Researcher: The target is a type III secretion system chaperone from Parachlamydiaceae: MLDSFVHQLARELEMEDLIISPEPNYFTIPFADDIQVDMTQFHQSYLLKGNIGACPKNNLDQYFLKLMEANLFGRGTRGTGIGLNKEENLLTLSLELDYNISYKNFRERLEDFISILDFWRKEALKHQ

The starting binder is a nanobody: QLQLVESGGGLVQAGGSMRLSCAASGTILLVLVGWHRQAPGKQRELVARIQVVRTTYDDSVKGRFTISRDNTKNTVYLQMNSLKVEDTAVYYCAALPLFEDGPGSEPKYWGQGTQVTVSS

A model of the two together, with the target as the first chain:
Amino acid sequence: MLDSFVHQLARELEMEDLIISPEPNYFTIPFADDIQVDMTQFHQSYLLKGNIGACPKNNLDQYFLKLMEANLFGRGTRGTGIGLNKEENLLTLSLELDYNISYKNFRERLEDFISILDFWRKEALKHQ
Amino acid sequence: QLQLVESGGGLVQAGGSMRLSCAASGTILLVLVGWHRQAPGKQRELVARIQVVRTTYDDSVKGRFTISRDNTKNTVYLQMNSLKVEDTAVYYCAALPLFEDGPGSEPKYWGQGTQVTVSS
């Protein structure tokens, strides 16, 4: 269950007091002042989501080329999806995990998710 | 392989301020980074550490030292204010990736150290 994974992770990272759960099966975990990961269970999946940032206004063609290369080769996204919240002009990163995933693999996928999120946040800043 | 390079040390008058920098060769977001110091004839001791958003300080430096990080530059800082002669030591930056080894492990990566000397 997602609840047990989130609390076990928080104990291991000594951040149990930082977890925000405004609704059942919805968790927000702050990994930095500007980086947080939202987690929820929907049907038989765990959904992870993070904010990359405002869609760049400069050098957009260069930024999109990097996104397309990353999606095409897999390593830049590693099974994640990049989306756009058009109402807020906000780029997001998302990942769907099978709910049968082990805790060990959940941690590994989360670590990868955070690393990818950090990378794309930094890339977006370069094009502000 | 994470490489750490300290800078910012030197000579400072008691009561003064100094900022140390620890530049990392890669992301430090999921890395426990600490500053340690070793005074002449003494054992190396933890001064401050930062993990995710949580900071921890040795009692001798609370209220005078502040650890922080800049994720865009992969750099950790130690702001040292109200310096005392007893703060004189070699200061080392050290890192432990959170998911490689369990909590409480010795730091895995160390910098070369930077000398801080506080004169009266």

Where do they meet?

Modeller: At a hydrophobic patch formed by target Leu13, Met15, Phe31, Ile35 and Ile114, bordered by acidic Glu14, Asp17, Glu111 and Asp118. Numbering runs sequentially along each chain, not by an antibody scheme. All structures and outcomes here come from computing and comparing predicted interfaces, not from measurement. Each mutant is judged against the template, the best design so far.

Researcher: Does L30F with L98Y favour or disfavour binding?

Modeller: The pair disfavours predicted binding. In the template, CDR1 Leu30 rests against target Phe31, Glu111 and Ile114, and CDR3 Leu98 against target Leu13. The mutant cannot be placed reliably. The larger rings may crowd the interface, but neither replacement can be blamed alone.

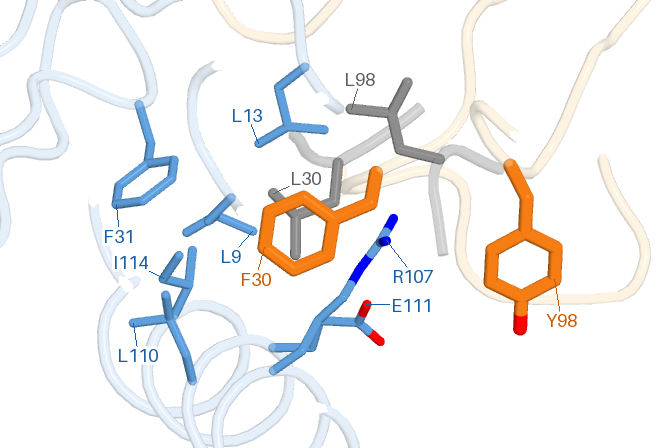
L30F and L98Y near target Leu13, Phe31, Glu111 and Ile114, with old side chains gray, new ones orange and target residues blue. Throughout, dashed lines are the polar contacts of just the one model drawn; the text goes by what most predictions agree on, which may be fewer bonds.

Researcher: Tighter or looser after L30I?

Modeller: Neither, really, as modelled, so the template stays. Binder Ile30 still meets target Glu111 and Ile114, though no longer Phe31. An aliphatic side chain of equal size seems an adequate substitute.

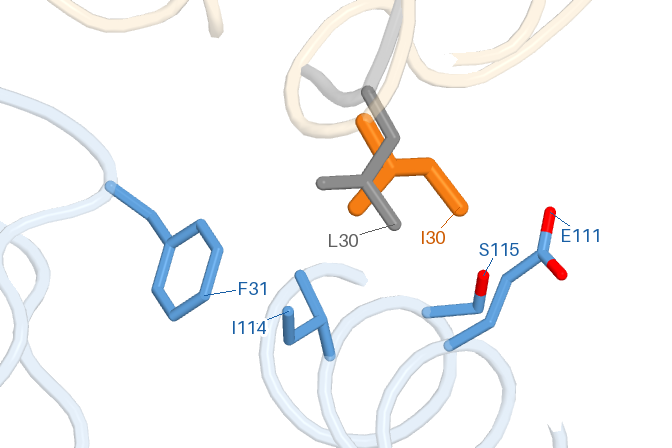
L30I beside target Phe31, Glu111 and Ile114.

Researcher: Does R49N hurt or help?

Modeller: Neither, by prediction. CDR2 Arg49 forms a salt bridge with target Glu14, whereas the shorter, neutral asparagine finds no lasting partner. The bridge apparently contributes little, though the template keeps it.

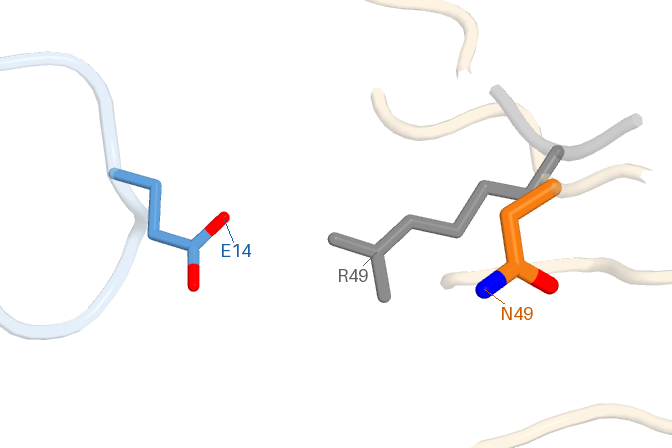
R49N with target Glu14.

Researcher: What's the verdict on T27I?

Modeller: Unfavourable: weaker predicted binding. CDR1 Thr27 hydrogen-bonds to target Asp118, and with isoleucine the binder's placement becomes uncertain. Exchanging a hydroxyl for hydrocarbon beside a carboxylate is a plausible cause.

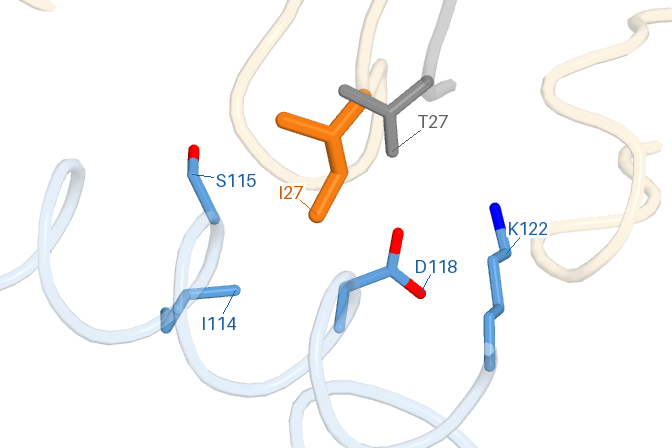
T27I near target Ser115, Asp118 and Lys122.

Researcher: Does R49H compromise recognition of the target?

Modeller: No, predicted recognition is about the same, and the template is unchanged. Binder His49 gives up the salt bridge to target Glu14 and makes no stable contact in return, again suggesting that this pairing is dispensable.

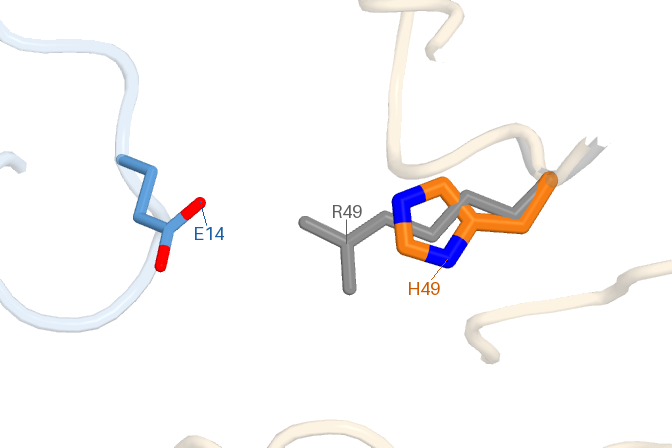
R49H with target Glu14.

Researcher: Would a mutant with V52Y and F99D outcompete the template?

Modeller: No, it is expected to lose. CDR2 Val52 lies against target Met15 and Phe31, and CDR3 Phe99 against target Leu9, Leu13, Arg107 and Glu111. No dependable arrangement emerges for the mutant. Tyrosine may be too bulky, and aspartate trades a broad nonpolar ring for a charge near target Glu111, but their effects cannot be separated.

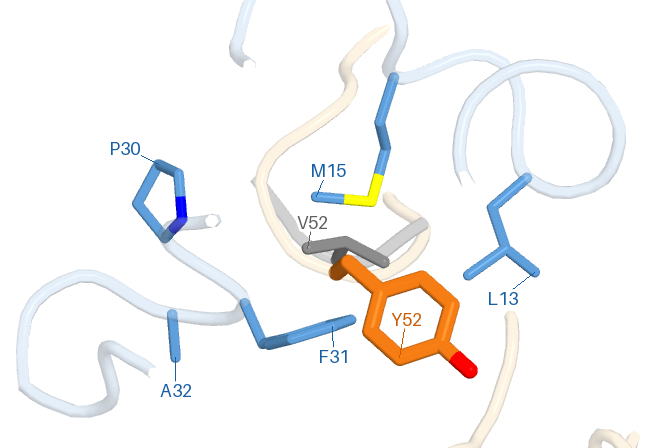
V52Y among target Met15, Pro30 and Phe31.

Researcher: Is binding favoured or disfavoured by L29R?

Modeller: Disfavoured, in the prediction. CDR1 Leu29 nestles against target Ile35, Ile114 and Asp118, while the arginine mutant has no well-defined position. Despite the nearby aspartate, a long, charged side chain probably fits poorly against those isoleucines.

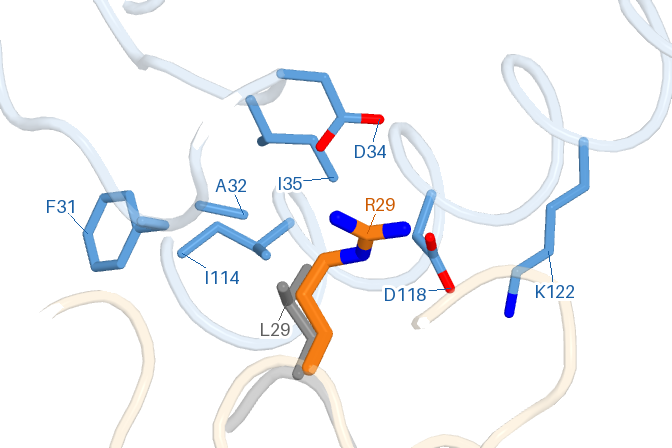
L29R laid onto the template's pose, near target Ile35, Ile114 and Asp118.

Researcher: Tighter or looser after D101L?

Modeller: Much tighter, as computed, and this mutant becomes the template. CDR3 Asp101 has no persistent contact, but leucine settles against target Leu13 and Glu14, and binder Phe99 now reaches target Phe31. The gain may reflect both added nonpolar contact and removal of a negative charge near target Glu14.

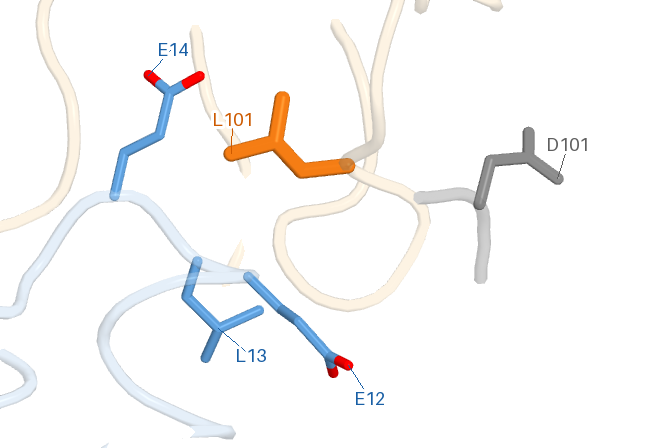
D101L by target Glu12, Leu13 and Glu14, with the old binder laid onto the new pose.

Researcher: Do R49K and R54T together help or hurt?

Modeller: They hurt predicted binding. Binder Lys49 preserves the salt bridge to target Glu14. CDR2 Arg54, however, hydrogen-bonds to the backbone of that glutamate and pairs with target Asp17, while Thr54 only grazes target Leu18. Given the earlier tolerance at position 49, losing Arg54 is the likelier cause, although no mutant isolates it.

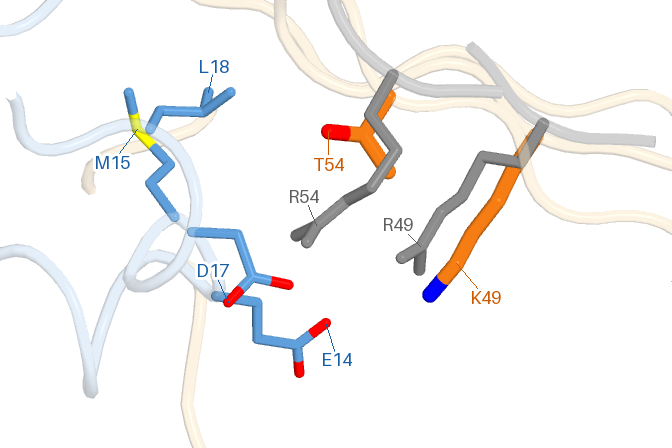
R49K and R54T near target Glu14, Asp17 and Leu18.

Researcher: What's the verdict on L101K?

Modeller: Indifferent: no real change in predicted binding, so Leu101 stays. Lysine likewise lies against target Leu13 and Glu14, and adds a salt bridge to the latter. Its hydrocarbon stem presumably stands in for leucine, with no net benefit from the charge.

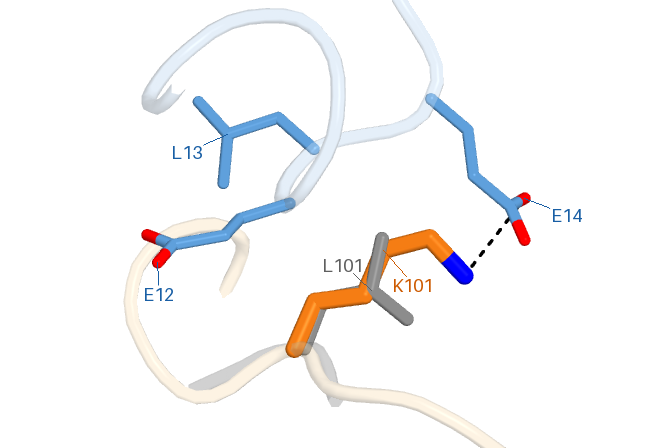
L101K beside target Glu12, Leu13 and Glu14.

Researcher: Does L30Y compromise recognition?

Modeller: Yes, predicted recognition suffers severely. Binder Leu30 touches target Phe31 and Ile114 in this template, and the tyrosine mutant has no trustworthy docking position. Since isoleucine is tolerated, the space probably cannot take a large ring with a polar tip.

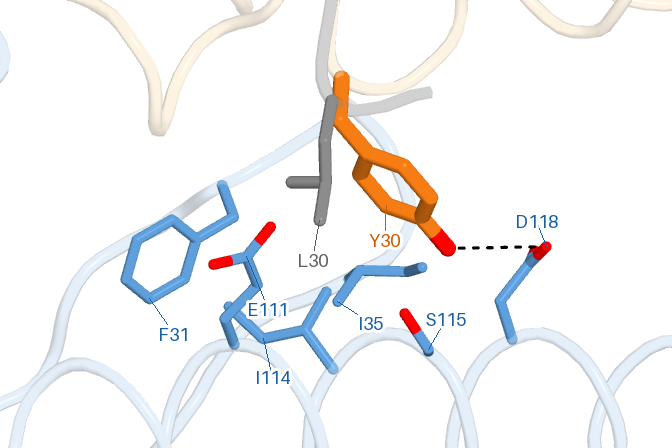
L30Y among target Phe31, Glu111, Ile114 and Ser115.

Researcher: Would the L98K mutant outcompete the template?

Modeller: No, it is predicted to lose by a wide margin. Binder Leu98 leans on target Leu13, and with lysine the complex is no longer modelled with confidence. Burying a charge at this hydrophobic contact is probably costly, unlike at binder position 101, where lysine pairs with target Glu14.

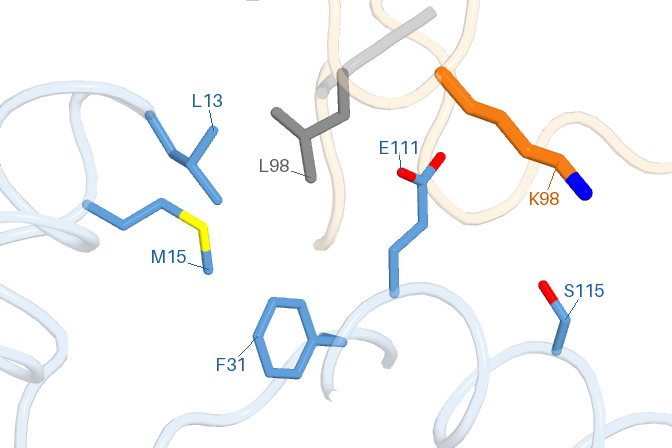
L98K laid onto the template's pose, near target Leu13, Met15 and Phe31.

Researcher: Does L30K with L101F favour or disfavour binding?

Modeller: It disfavours modelled binding. Binder Lys30 leaves target Phe31 but keeps Ile114, adding a salt bridge to Glu111 and a hydrogen bond to Ser115. Binder Phe101 retains leucine's contacts with target Leu13 and Glu14. Elsewhere, binder Thr27, Arg69 and Asn74 gain hydrogen bonds, while Arg49 loses target Glu14 and Phe99 loses target Phe31. The new polar contacts may not repay the lost nonpolar ones, but the contacts do not settle which replacement is responsible.

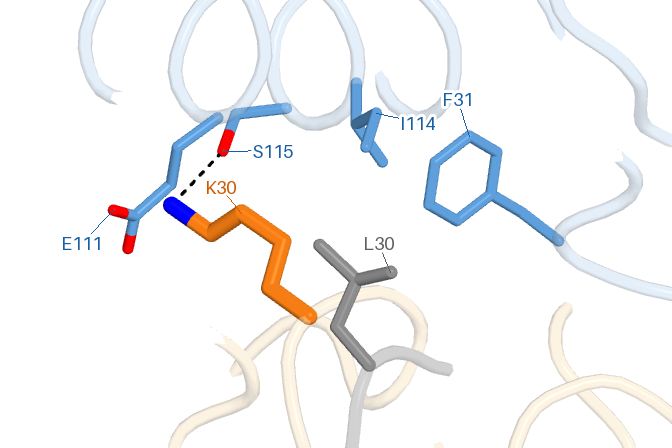
L30K beside target Phe31, Glu111, Ile114 and Ser115.

Researcher: Tighter or looser after V52A?

Modeller: Tighter, by prediction, so Ala52 joins Leu101 in the template. Valine at this stage touches only target Phe31, yet the smaller alanine reaches Met15 too. Binder Leu29 gains contact with target Ile114, binder Val53 with target Pro30, and framework Arg69 hydrogen-bonds to the backbone of target Phe31, although binder Phe99 loses target Phe31 and Ile114. Less bulk may let CDR2 settle closer to the target's strand.

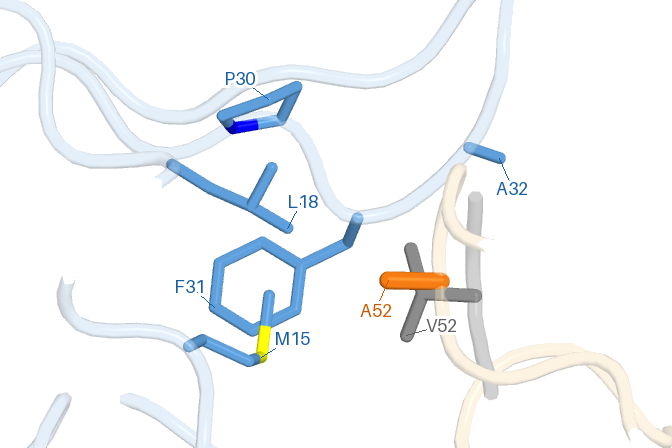
V52A near target Met15, Pro30 and Phe31.

Researcher: Do L29V and L32V hurt or help?

Modeller: They help predicted binding, and both are kept. Binder Val29 holds the same target partners as leucine, Ile35, Ile114 and Asp118, while CDR1 position 32 has no consistent target contact before or after. Binder Leu30 gains target Ser115, and framework Thr72 gains target Leu125. The loop may sit a little differently, but the local contacts do not explain the gain, and neither replacement earns the credit alone.

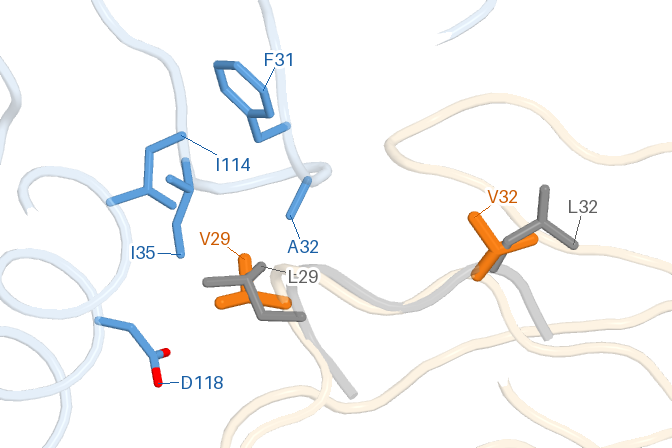
L29V and L32V with target Phe31, Ile35, Ile114 and Asp118.

Researcher: Which design ranks highest overall?

Modeller: The one carrying L29V, L32V, V52A and D101L, whose interface is confidently predicted and ranks far above the starting one: QLQLVESGGGLVQAGGSMRLSCAASGTIVLVVVGWHRQAPGKQRELVARIQAVRTTYDDSVKGRFTISRDNTKNTVYLQMNSLKVEDTAVYYCAALPLFELGPGSEPKYWGQGTQVTVSS

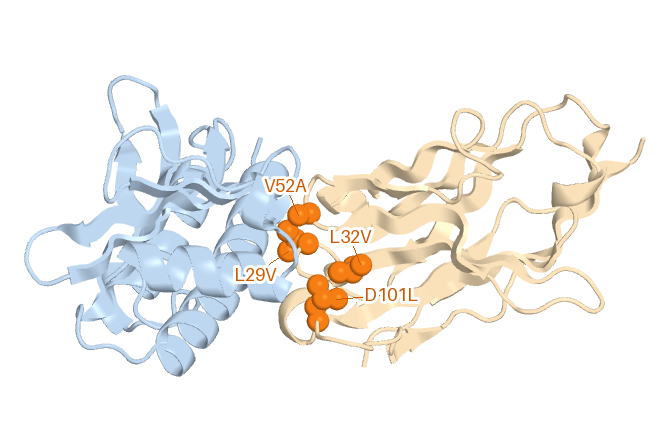
The whole final complex, with the target pale blue, the binder pale orange and side chains that differ from the start as orange spheres.

Researcher: What does this target want from a binder?

Modeller: The predictions favour a closely fitted nonpolar core. On the binder, that means aliphatic residues at 29 and 30 against target Ile114, a small residue at 52 against target Met15 and Phe31, and Leu98 and Phe99 around target Leu13. Position 101 does better with leucine or lysine than with aspartate. Around that core, they favour keeping binder Thr27 for target Asp118 and probably binder Arg54 for target Glu14 and Asp17, while position 49 looks permissive.

They argue against isoleucine at binder position 27, arginine at 29, tyrosine at 30 and lysine at 98. Phenylalanine or lysine at 30, tyrosine at 52 or 98, aspartate at 99 and phenylalanine at 101 are suspect, but only on the evidence of paired replacements.